Interviewer: The target is a DUF1330 domain-containing protein from Alphaproteobacteria: MSKKGYWMAMVEVTDPENYPLYIAANKAAFDKYGAKFLTRGGRSSSPEGPSGNRHVIIEFESYAVALACFHSPEYQAALKFRRLYSTSHFAIVEGA

The starting minibinder is: SDLFESLTEEEREELMRKVDKVVRLIVELNLKGVAKFTPEEIAITIKGFVLSLLEDIEEERRRR

Designer: Every structure and outcome here reflects a computed view of the interface, not a laboratory measurement.

Interviewer: The first mutant is L25->V + F37->W + E55->W. Binder L25 grazes target L21, F81 and Y85, loop residue F37 rests on target K80 and F81, and E55 lies near the target's like-charged D31. Is affinity expected to increase?

Designer: No, a decrease is expected. W37 keeps its partners, and V25 and W55 meet target L21 and K27, respectively. But binder L29 leaves target L84, and S52 loses its hydrogen bond to target K27, which may explain the drop. The start remains the template, our best design so far.

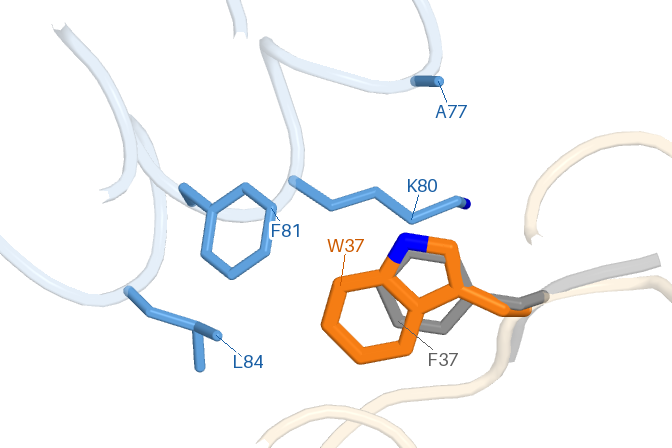
F37->W beside target K80 and F81, with the old side chain gray, the new one orange and target residues blue. Throughout, dashed lines are the polar contacts of just the one model drawn; only those that persist from model to model count as bonds in the text.

Interviewer: How does F37->A + I44->F + F49->I change affinity? In helix 3, I44 touches target P73 and E74, and F49 covers target L21, A24 and A25.

Designer: It probably lowers it sharply, and no reliable complex is predicted. Removing both aromatic rings may strip away nonpolar packing, though F44 could also contribute.

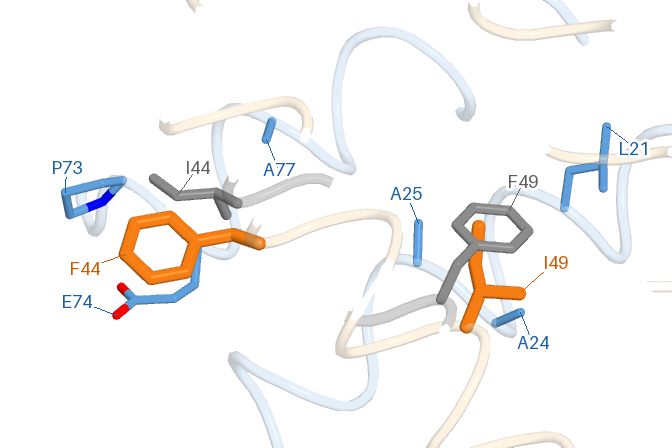
F49->I and I44->F with target L21, A24, A25, P73 and E74.

Interviewer: E41 forms a salt bridge with target K80, and S52 touches target A24 and K27. Following L25->K + E41->D + S52->N, how does the binder compare with the template?

Designer: It is predicted to bind comparably, so the template stays. K25 meets target L21, D41 keeps the bridge and adds target A77, and N52 hydrogen-bonds to the target's A24 backbone. Losing the salt bridge from binder D56 to target K27 may offset these gains.

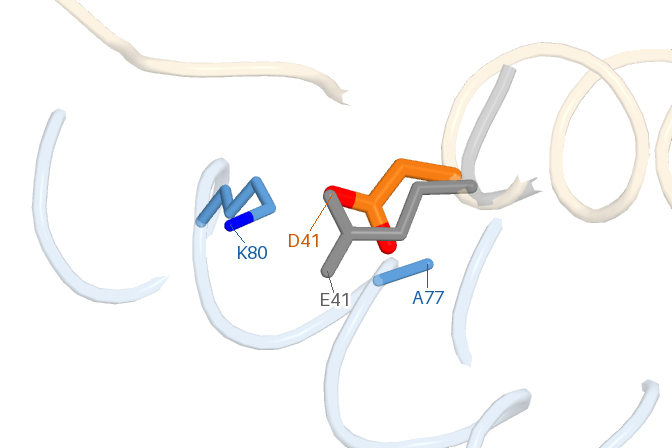
E41->D with target A77 and K80.

Interviewer: Rate V34->F + F37->Y + I44->H as positive, negative or null for affinity. Loop residue V34 skims target L84, while F37 and I44 sit on the same target helix.

Designer: Strongly negative, by prediction, with no dependable pose. Extra loop bulk or polar groups at packing positions could be responsible.

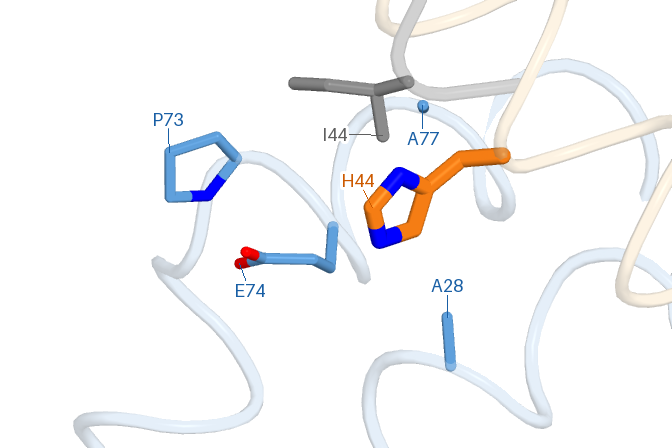
I44->H with target P73, E74 and A77.

Interviewer: Is I26->Q + V34->R + E41->D expected to increase affinity? I26, in helix 2, has no steady partner, V34 skims target L84, and E41 pairs with target K80.

Designer: Yes, an increase is expected, and this becomes the template. Q26 lies against target F81, R34 only brushes target L84, and D41 adds target A77 while keeping its bridge. Binder L29 loosens from target L84, and S52 and D56 lose their bonds to target K27. The new packing may outweigh that, but no single substitution can take the credit.

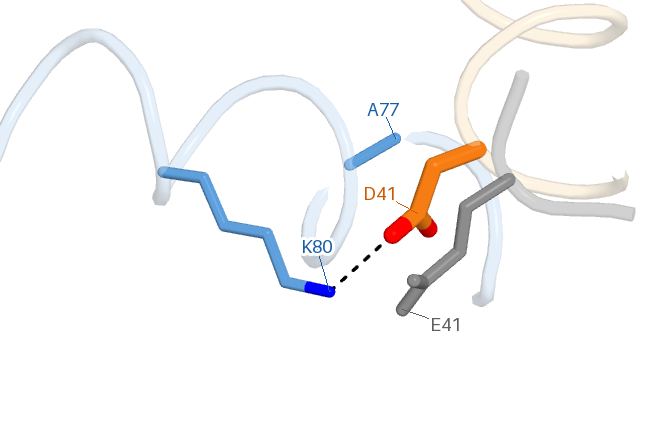
E41->D beside target A77 and K80.

Interviewer: V22 lightly touches target L21 and F81. How does V22->A change affinity?

Designer: It is predicted to leave it unchanged, so V22 stays. Alanine makes no steady contact, but binder T45 gains target A25 and A77, and F49 gains target F81, perhaps compensating.

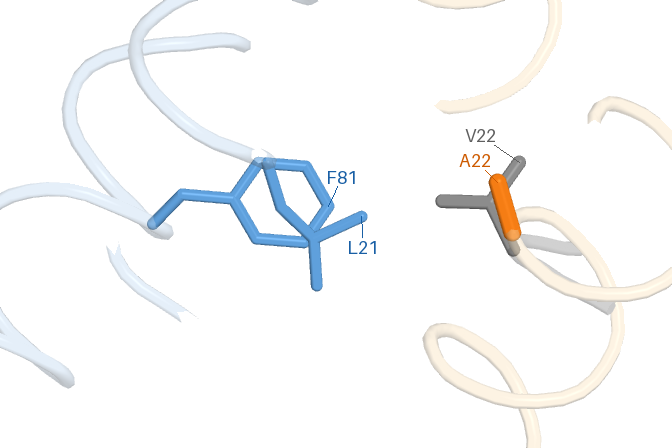
V22->A with target L21 and F81.

Interviewer: Q26 contacts target F81, K47 has no steady partner, and F49 covers target L21 and A24. How does Q26->I + K47->Q + F49->V compare with the template?

Designer: It is predicted to bind far worse. I26 still reaches target F81, but Q47 merely grazes target A28, and V49 target A24. Valine may be too short to replace the ring.

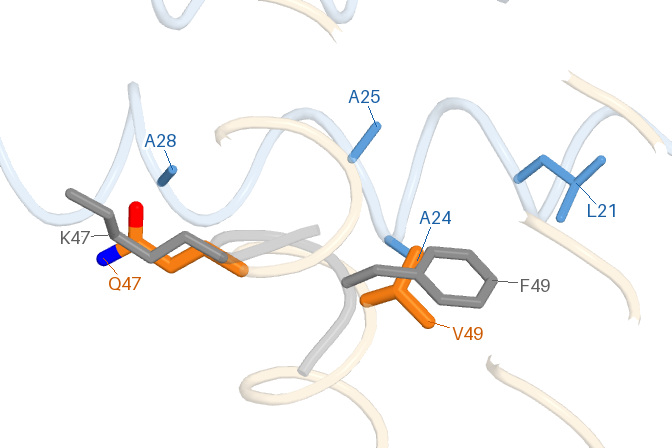
F49->V and K47->Q with target L21, A24, A25 and A28.

Interviewer: Rate V22->I + Q26->L + G48->M. V22 and Q26 face target F81, and G48 lies just within reach of target A24, A25, K27 and A28.

Designer: Very negative, as modelled, and the binder finds no convincing placement. Glycine lets helices approach closely, so methionine might wedge them apart, though its effect isn't isolated.

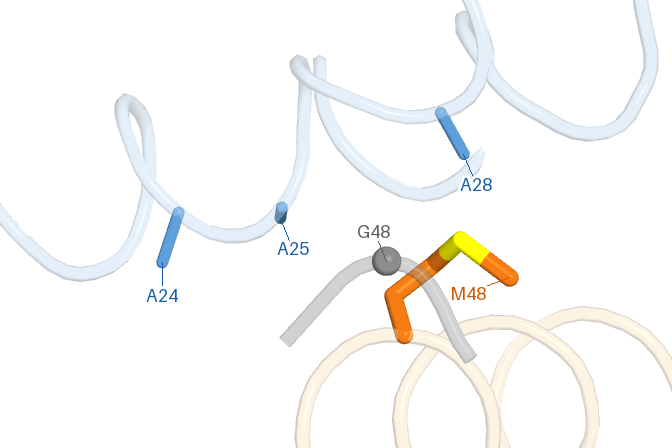
G48->M with target A24, A25 and A28.

Interviewer: Is I44->K + T45->V + E55->W expected to raise affinity? I44 rests on target P73, E74 and A77, T45 on target F81, and E55 now forms a salt bridge with target K27.

Designer: No, a large decrease is expected, without a trustworthy pose. Putting charge into a packing site while removing a salt bridge is a plausible cause.

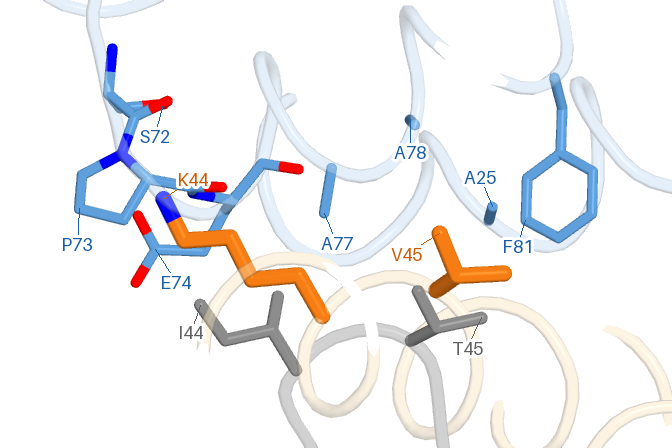
T45->V and I44->K laid onto the template's pose, with target P73, E74, A77 and F81.

Interviewer: How does R34->W + K36->Y + D41->L change affinity? R34 brushes target L84, while the K36 backbone and D41 carboxylate both hold target K80.

Designer: It probably lowers it greatly, and the predicted arrangement becomes uncertain. Leucine cannot pair with lysine's charge, and the new aromatics might disturb the loop.

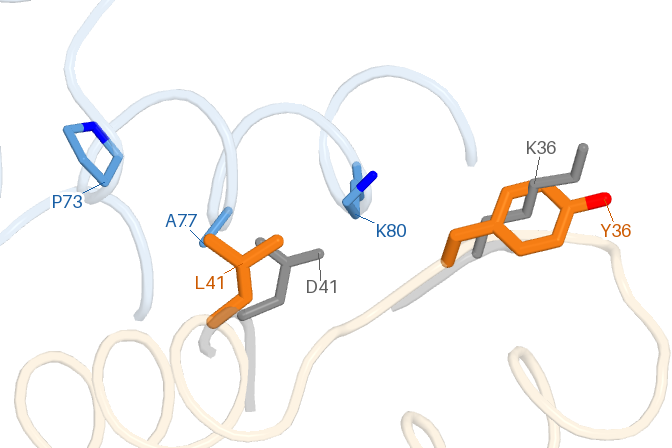
D41->L and K36->Y with target A77 and K80.

Interviewer: R34 borders target L84, S52 touches target A24, and E55 pairs with target K27. Following R34->V + S52->A + E55->D, how does binding compare?

Designer: It is predicted to be comparable, and the template stays. V34 still skims target L84, A52 touches target K27, and D55 preserves the salt bridge, suggesting either acid serves.

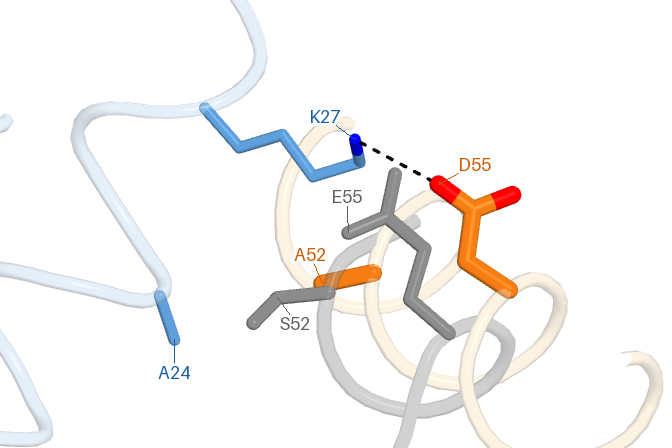
E55->D and S52->A with target A24 and K27.

Interviewer: Rate L29->A. This helix 2 leucine now only grazes target L84 and Y85.

Designer: Positive, by prediction, and it joins the template. Binder A29, A35 and F37 all settle against target L84. The smaller side chain seems to let the neighbouring loop close in.

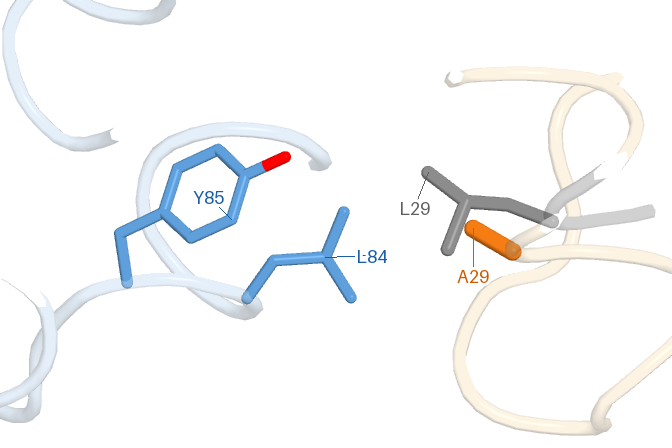
L29->A with target L84 and Y85.

Interviewer: Is K21->Y + T45->I + F49->V expected to increase affinity? Binder K21 has no lasting partner, T45 touches target F81, and F49 covers target A24 and A25.

Designer: No, a decrease is expected. Y21 hydrogen-bonds to target N18 and leans on target L21, and I45 reaches target A25, A77 and F81. But V49 hardly reaches the target alanines, which may outweigh those additions.

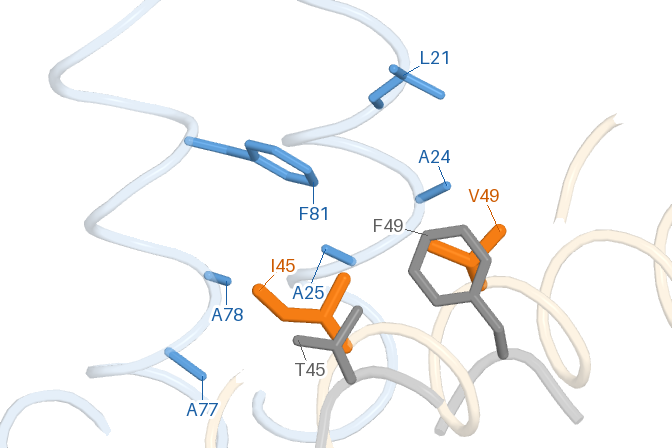
T45->I and F49->V with target A24, A25, A77 and F81.

Interviewer: How does F37->M + D41->E + E55->N change affinity? F37 nestles against target K80, F81 and L84, while D41 pairs with target K80 and E55 with target K27.

Designer: A steep fall is predicted, with no credible docking. Flexible methionine may be a poor substitute for the flat ring, and neutral asparagine cannot form a salt bridge, but the three effects can't be separated.

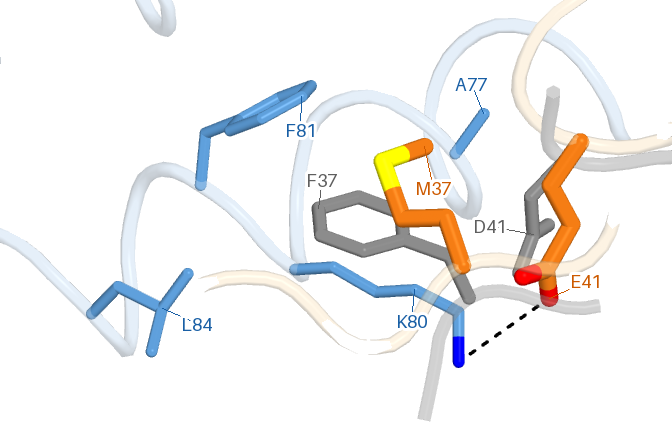
F37->M and D41->E with target A77, K80, F81 and L84.

Interviewer: Following F49->V alone, replacing the ring over target A24 and A25, how does the binder compare with the template?

Designer: It is predicted to bind worse. Valine retains only target A24, and binder V22 loses target F81, although T45 gains target A25 and A77. This isolates position 49, where the broad ring apparently fills the space above the small alanines.

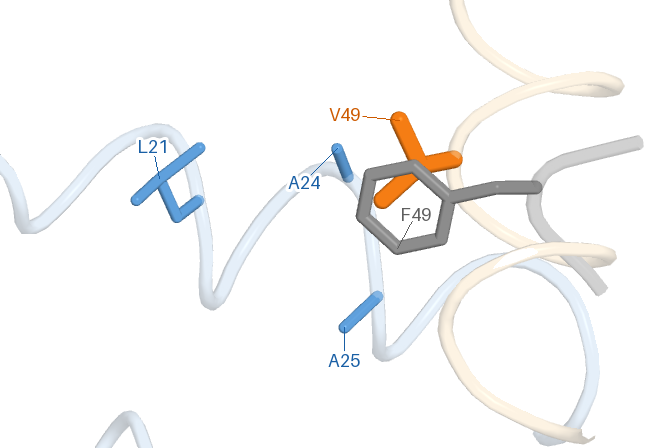
F49->V with target L21, A24 and A25.

Interviewer: Rate K21->Y + L25->K + T45->I. Binder K21 holds nothing steadily, L25 rests on target L21, and T45 on target F81.

Designer: Null is the prediction, so the template stays. Y21 hydrogen-bonds to target N18, binder Y21, V22 and K25 gather around target L21, and I45 adds target A77. The contacts don't explain why no gain follows.

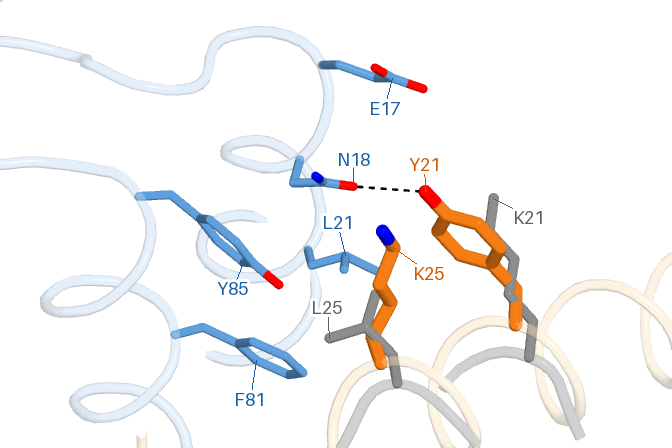
L25->K and K21->Y with target E17, N18, L21, F81 and Y85.

Interviewer: Is D20->A + K21->Y + L25->K expected to increase affinity? All three lie in helix 2, and only L25 has a steady partner, target L21.

Designer: Yes, an increase is expected, and this becomes the template. Y21 and K25 both lie against target L21, and K25 hydrogen-bonds to target N18. Lysine may suit this edge by combining a nonpolar stem with a polar tip. Yet the previous mutant carried the same pair without a gain, and A20 has no target partner. Alanine might stabilize the helix, but the contacts don't establish that.

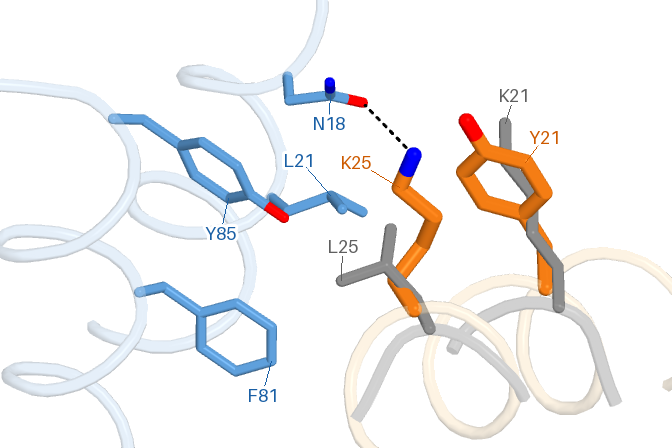
L25->K and K21->Y beside target N18, L21, F81 and Y85.

Interviewer: How does T45->I alone change affinity? The threonine sits in helix 3, against target F81.

Designer: No real change is predicted, so T45 stays. Isoleucine keeps target F81 and adds target A77, which binder I44 also reaches. Threonine seems to fill this space well enough already.

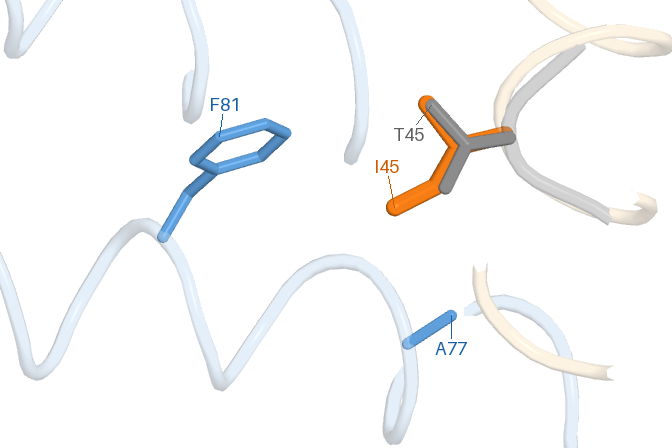
T45->I with target A77 and F81.

Interviewer: Y21 leans on target L21, F37 on target K80, F81 and L84, and E40 has no regular partner. Following Y21->P + F37->I + E40->V, how does binding compare?

Designer: It is predicted to be far worse, with no reliable pose, and the template stays. Proline may disrupt helix 2, and branched isoleucine may not reproduce the ring's fit.

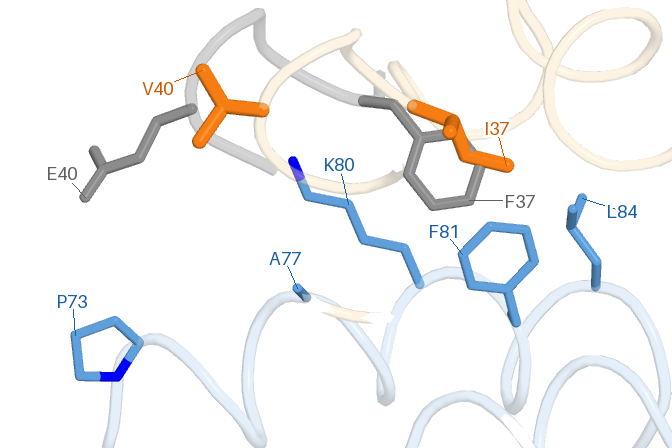
F37->I and E40->V with target P73, A77, K80, F81 and L84.

Interviewer: Which design is best overall?

Designer: The one carrying D20->A + K21->Y + L25->K + I26->Q + L29->A + V34->R + E41->D. It is predicted to bind far better than the start, with a confidently modelled interface. Its sequence is: SDLFESLTEEEREELMRKVAYVVRKQVEANLKGRAKFTPEDIAITIKGFVLSLLEDIEEERRRR

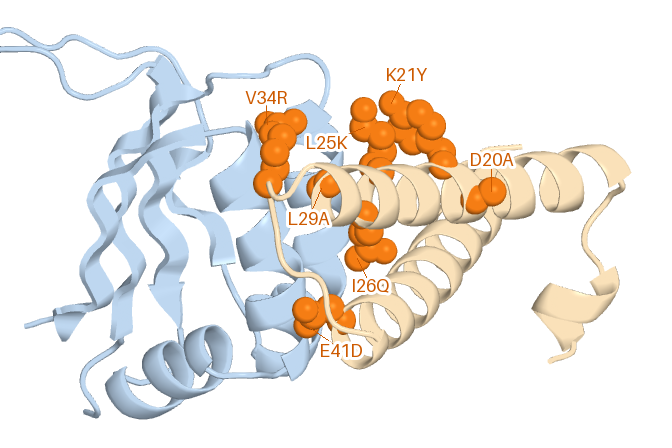
The whole final complex, with the target pale blue, the binder pale orange and side chains that differ from the start as orange spheres.

Interviewer: What does this target want from a binder?

Designer: The predictions favor two phenylalanines, binder F37 against target K80, F81 and L84, and binder F49 over target A24 and A25. Every mutant replacing either fares worse, though only position 49 is changed alone. Between them, binder I44 covers target P73 and E74, while threonine or isoleucine at 45 meets target F81. They also favor acids facing the target's lysines, with D41 at target K80, supported by the binder's K36 backbone, and either acid at 55 for target K27.

Along helix 2, they favor a small alanine at 29 beside target L84. Binder Q26 against target F81, and Y21 and K25 around target L21, are supported only as parts of combinations. They argue against shrinking F49 or replacing F37 and, less certainly because the substitutions come in groups, against bulk at G48, rings or charge at 44, aromatics at 34, proline in helix 2 and removing either lysine's acidic partner.